# Substitutions in a minibinder against a Streptomyces DsbA family protein

The target is a DsbA family protein from Streptomyces.

Target sequence: MSETNTAPVVLDVWCELQCTDCRTALDDLRALRARYGDRLDVRLRHFPLEKHKHSYAAAQAAEEAAEQGQGWPYAEAVLARAEELAERGEKLLVEAAGGLGLDAGEVDTALVDGRHMLIVDADQAEGKAIGVTGTPTYAIGGELLDGSKNQDGLRERIEEIADRLLAERSES

Starting binder: QRRFTREELREKAREFFRNLRRYVRRRRSRDGGFDEEDERLLARLMRQIRDVVPVDEEEAPRFLQRFIDFYNQ

Nothing here is measured in the lab: every structure and every outcome is a computed prediction.

Step 1. Changing Arg6 to Pro and Arg14 to Val, both in the binder's first helix, is predicted to weaken binding greatly. In the starting design, Arg6 forms salt bridges with target Glu63 and Asp123, and Arg14 with target Glu67. The variant cannot be placed reliably on the target. Lost charge pairing or a helix disturbed by proline could be responsible, and the starting design remains the running best.

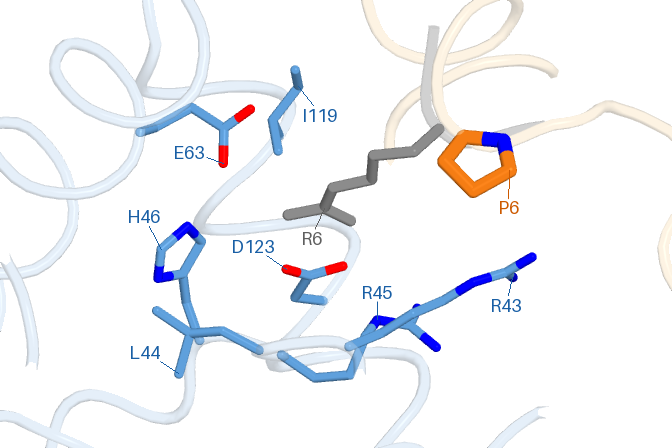
Arg6 to Pro, overlaid on the earlier pose near target Arg45, Glu63 and Asp123, with the old side chain gray, the new one orange and target residues blue. Throughout, dashed lines are the polar contacts of just the one model drawn; the text goes by what most predictions agree on, which may be fewer bonds.

Step 2. Val52 to Trp, in the binder's second helix, comes out far behind in the prediction. Both side chains rest against target Leu118, so the large indole gains no new partner. It probably needs more room than this site offers.

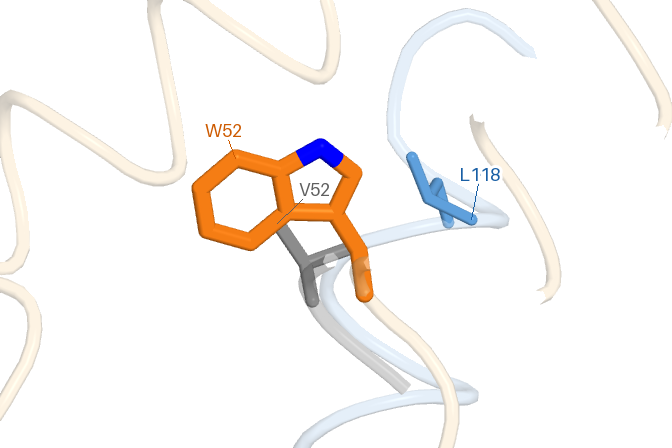
Val52 to Trp beside target Leu118.

Step 3. Phe17 to Lys, in the first helix, leaves predicted binding about the same and is not kept. The ring lies across target Asp113, Gly114 and Arg115. Lysine gives up Gly114 and forms a salt bridge with Asp113, but also brings its positive charge near Arg115, so gains and losses may cancel.

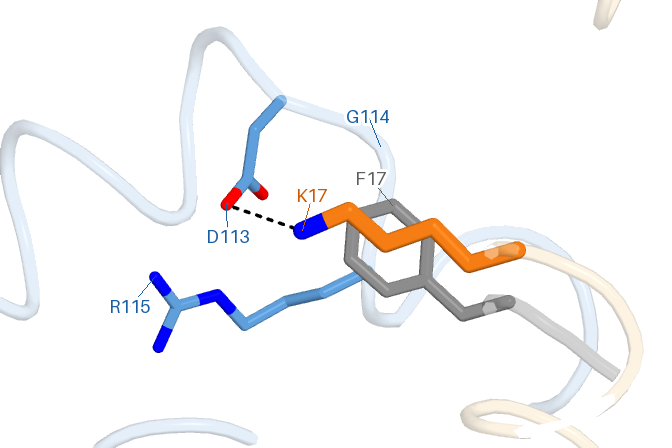
Phe17 to Lys with target Asp113, Gly114 and Arg115.

Step 4. Tyr71 to Gln, in the third helix, is predicted to strengthen binding. Tyrosine only grazes target Asp113, whereas glutamine makes a hydrogen bond to that residue's backbone. The flexible amide seems better able to reach this main-chain partner than the rigid ring. This design becomes the running best.

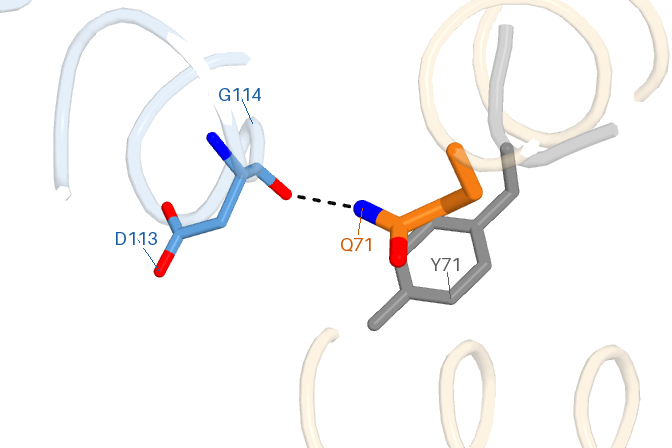
Tyr71 to Gln next to target Asp113 and Gly114.

Step 5. With Phe70 to Leu, next door in the third helix, the design is predicted to bind worse, so phenylalanine stays. Its ring covers target Val112, Asp113, Gly114 and Met117, while leucine reaches only Val112 and Met117. Glycine leaves the backbone exposed, and a broad, flat ring likely covers such a surface better than a branched chain.

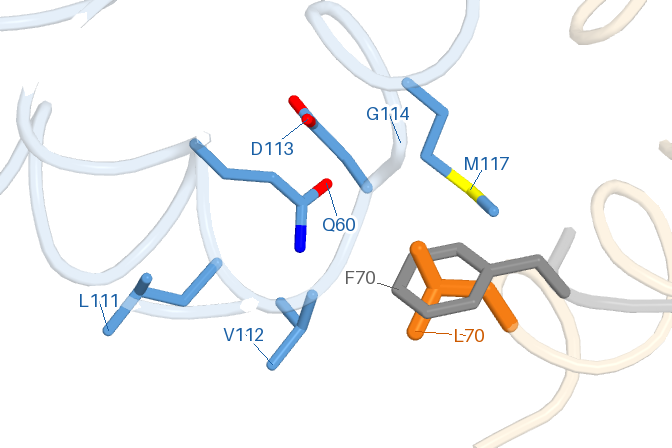
Phe70 to Leu with target Val112, Asp113, Gly114 and Met117.

Step 6. Val52 to Trp, now on the binder carrying Gln71, is strongly disfavored by the calculation. Valine here touches target Leu118 and Ala122, and tryptophan keeps only Leu118. Contacts along the first helix also change, with binder Arg14 losing its salt bridge to target Glu67. This suggests that the added bulk shifts how the binder sits.

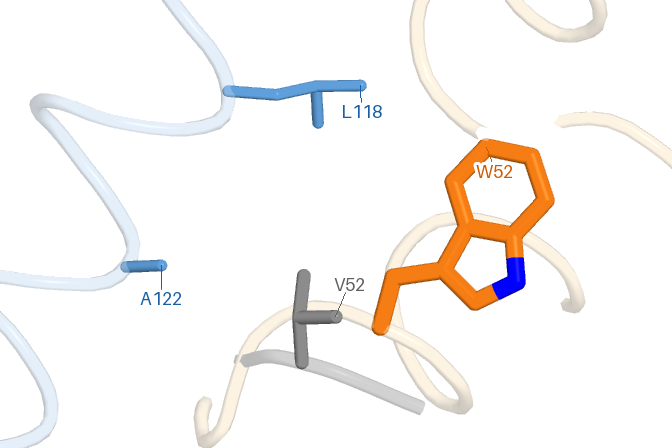
Val52 to Trp near target Leu118 and Ala122.

Step 7. Phe34 to Asp in a binder loop, together with Leu45 to Ile in the second helix, makes no appreciable difference to the prediction. Neither position has a lasting contact with the target before or after, which fits the result. The running best is unchanged.

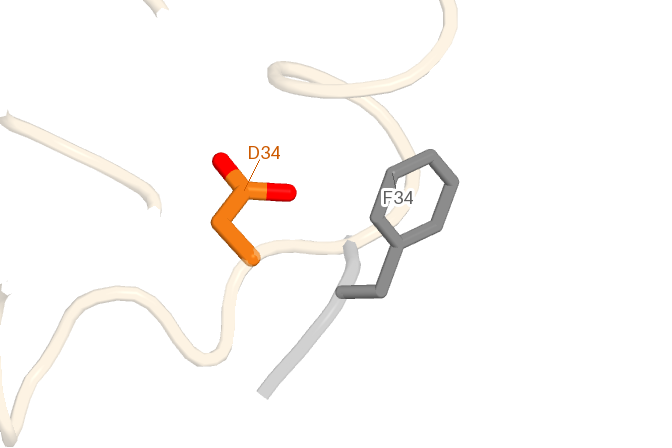
Phe34 to Asp, with the old binder overlaid on the new pose and no target residue near enough to draw.

Step 8. Arg10 to Glu in the first helix and Phe70 to Met in the third are together predicted to weaken binding sharply. Arginine's salt bridge with target Glu63 gives way to two neighboring negative charges, and binder Arg14 loses its bridge to target Glu67. Methionine retains most of the ring's partners but misses target Gly114. Repulsion and poorer coverage may both contribute.

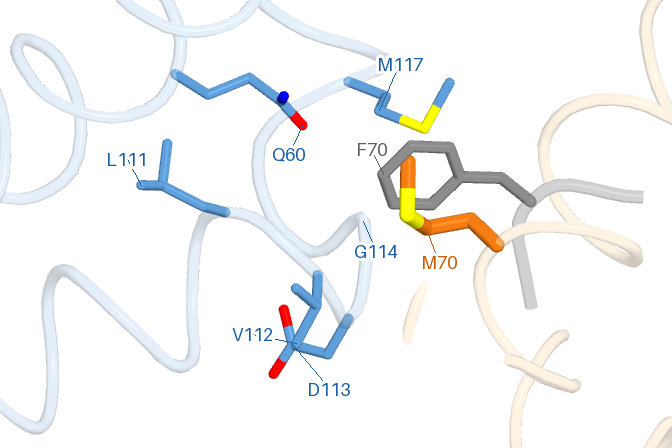
Phe70 to Met against target Val112, Asp113, Gly114 and Met117.

Step 9. Phe16 to Tyr, in the first helix, falls far behind the running best in the prediction. Either ring lies against target Leu118, and the contacts do not explain the drop. One possibility is that the added hydroxyl is buried without a hydrogen-bond partner.

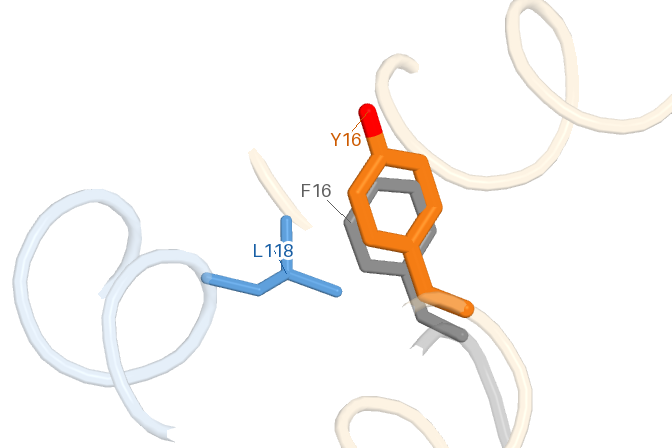
Phe16 to Tyr beside target Leu118.

Step 10. Ala13 to Leu, also in the first helix, gives a design predicted to bind much worse. Alanine sits just within reach of target Arg115, Leu118 and Ile119, and with leucine no dependable arrangement of the complex emerges. The binder and target helices probably pass too close here to admit a large side chain.

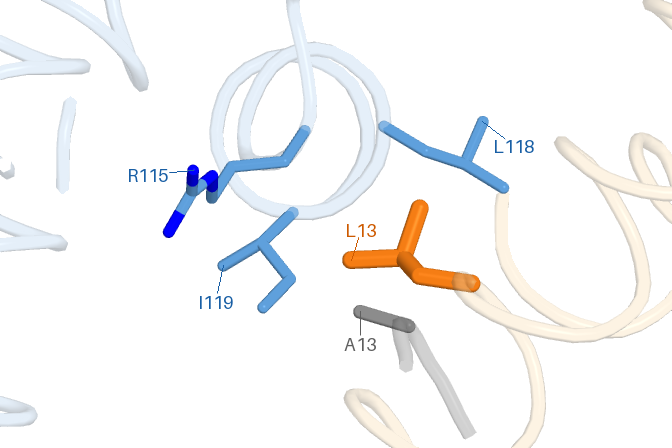
Ala13 to Leu with target Arg115, Leu118 and Ile119.

Step 11. The first-helix pair Arg10 to Leu and Ala13 to Phe is heavily disfavored by the calculation. It removes arginine's salt bridge to target Glu63 and puts a ring where alanine faces target Leu118 and Ile119. The binder's placement is too uncertain to read new contacts. Crowding at position 13 would fit step 10, though this pair alone cannot separate the two effects.

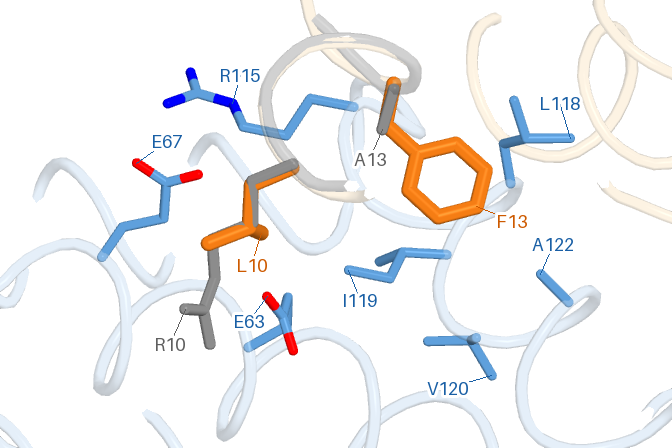
Arg10 to Leu and Ala13 to Phe, overlaid on the earlier pose near target Glu63, Glu67, Leu118 and Ile119.

Step 12. At the same positions, Arg10 to Glu with Ala13 to Ser comes out far behind in the prediction. Serine finds a hydrogen bond to the backbone of target Arg115 and touches target Ile119. Glutamate, however, faces the like charges of target Glu63 and Glu67, and binder Arg6 loses its bridge to target Asp123. As in step 8, repulsion is a plausible cause, but Glu10 is not tested alone in either.

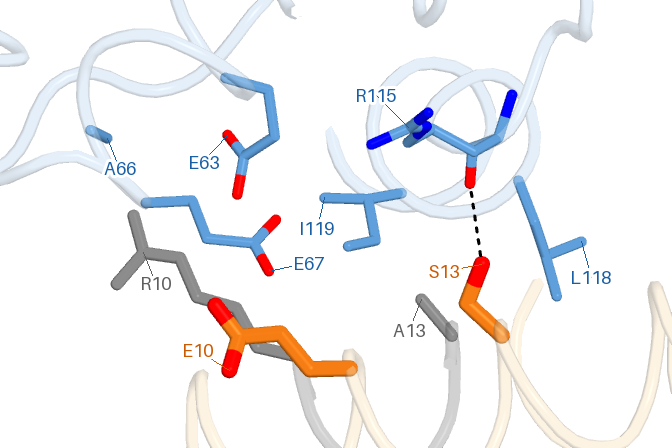
Arg10 to Glu and Ala13 to Ser with target Glu63, Glu67, Arg115 and Ile119.

Step 13. Arg3 to His, in the binder's N-terminal loop, comes out about level in the prediction and is not carried forward. Arginine lies near the like charge of target Arg45, while histidine makes no persistent contact. Relieving that repulsion seems to matter little, perhaps because the chain end can move.

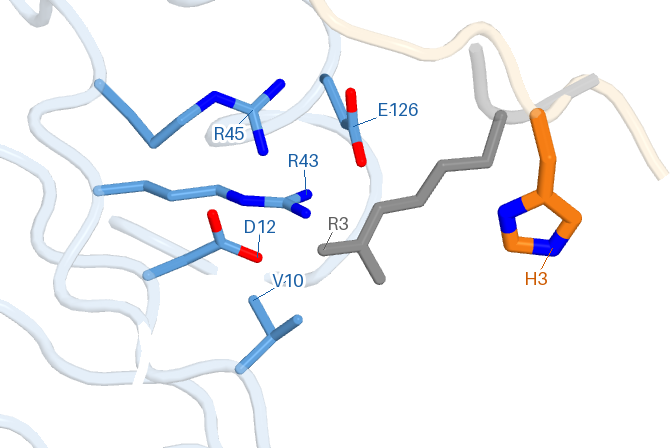
Arg3 to His near target Asp12, Arg43 and Arg45.

Step 14. Arg66 to Glu, in the third helix, has little effect on predicted binding, and arginine is retained. A salt bridge with target Asp121 becomes a pairing of like charges, so the contacts alone would suggest a penalty. Exposure to water may soften both the attraction and the repulsion.

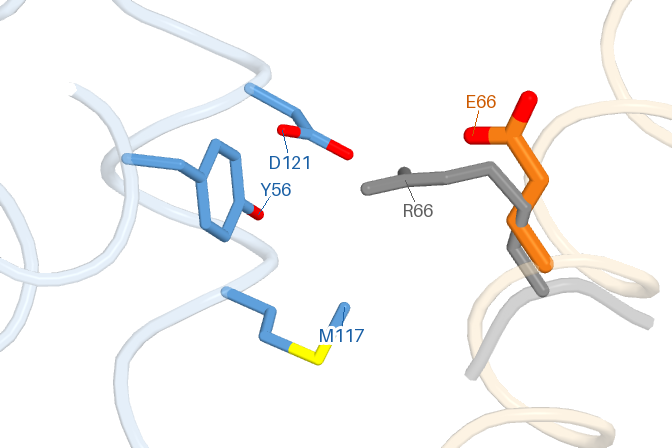
Arg66 to Glu with target Tyr56, Met117 and Asp121.

Step 15. Val52 to Tyr, back in the second helix, is predicted to weaken binding severely. Like tryptophan, tyrosine keeps target Leu118 and loses target Ala122. Binder Val53 also leaves Ala122, and binder Gln71 loses its hydrogen bond to the target backbone. Again, an aromatic ring appears too large for the site.

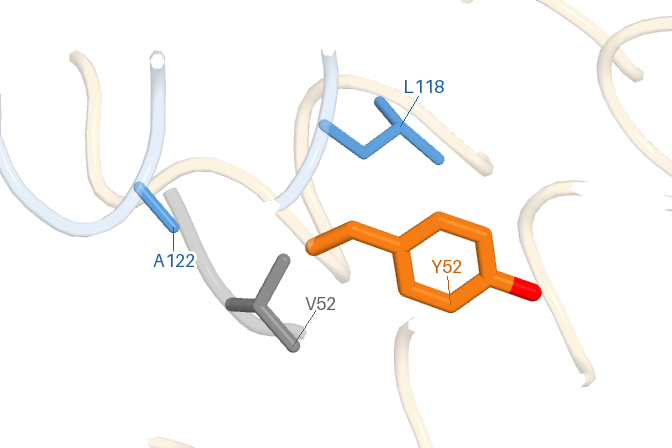
Val52 to Tyr near target Leu118 and Ala122.

Step 16. Tyr23 to Phe in the first helix, combined with Phe67 to His in the third, is favored by the calculation, and both enter the running best. Position 23 has no stable target contact in either form. Histidine preserves the ring's packing against target Met117 and Leu118 and turns a simple contact with target Asp121 into a hydrogen bond. Binder Arg10 and Ala13 also gain contacts with target Ile119 and Leu118, respectively. A polar ring plausibly suits this border between nonpolar and acidic surface, although Phe23 could contribute through the binder's fold.

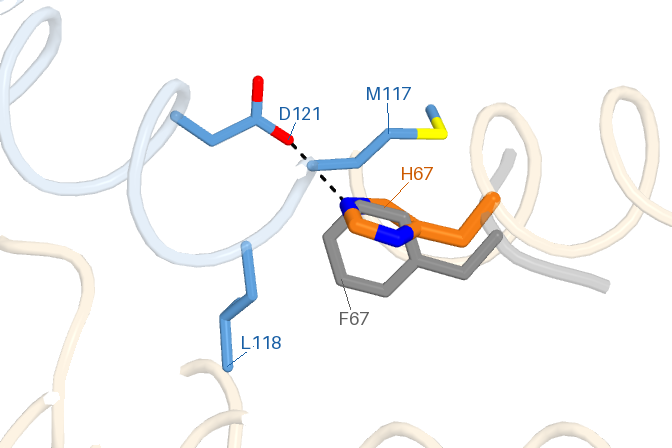
Phe67 to His with target Met117, Leu118 and Asp121.

Step 17. With Arg10 to Leu in the first helix and Ile49 to Val in the second, the design is predicted to bind about as well as the running best, and neither substitution is kept. Leucine loses the salt bridges to target Glu63 and Glu67 but still touches target Ile119. Valine gives up a glancing contact with target Leu118. Those bridges therefore look dispensable here, which points toward Phe13 as the problem in step 11.

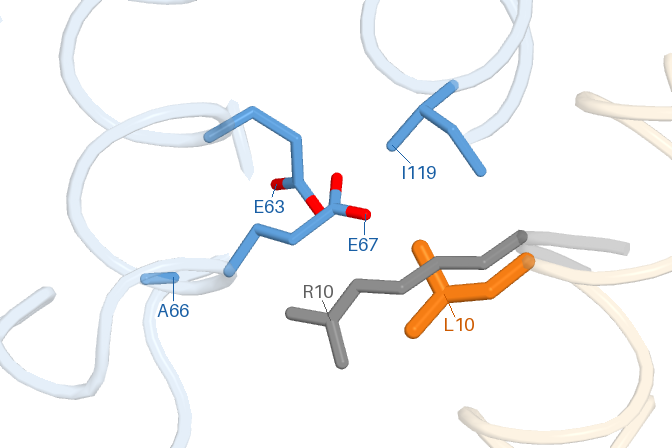
Arg10 to Leu with target Glu63, Glu67 and Ile119.

The best design overall in the prediction comes from step 16 and carries Tyr23 to Phe, Phe67 to His and Tyr71 to Gln.

Final binder: QRRFTREELREKAREFFRNLRRFVRRRRSRDGGFDEEDERLLARLMRQIRDVVPVDEEEAPRFLQRHIDFQNQ

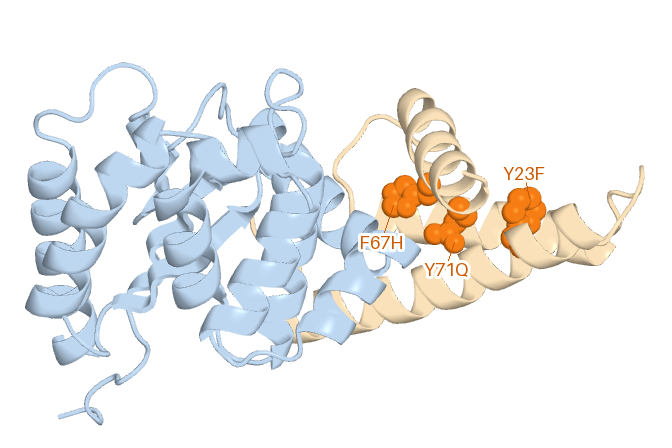
The final complex, with the target pale blue, the binder pale orange and side chains that differ from the start as orange spheres.

The predictions favor a binder that fits closely around target Leu118, Ile119 and Ala122, using small Ala13, compact Val52 and nonpolar Phe16. On the binder's third helix, they favor the broad ring of Phe70 over target Val112, Gly114 and Met117, flanked by hydrogen bonds from Gln71 to the target's Asp113 backbone and from His67 to its Asp121. The support for His67 comes only in company with Phe23.

Binder Arg6, Arg10 and Arg14 complement the acidic patch of target Glu63, Glu67 and Asp123, and the calculations argue for keeping Arg6 and Arg14, though they are changed only as a pair. Not every salt bridge seems needed, since the binder tolerates Glu66 and, alongside Val49, Leu10. The binder substitutions the predictions advise against are bulky residues at positions 13 and 52, tyrosine at 16, leucine at 70, and probably a negative charge at 10.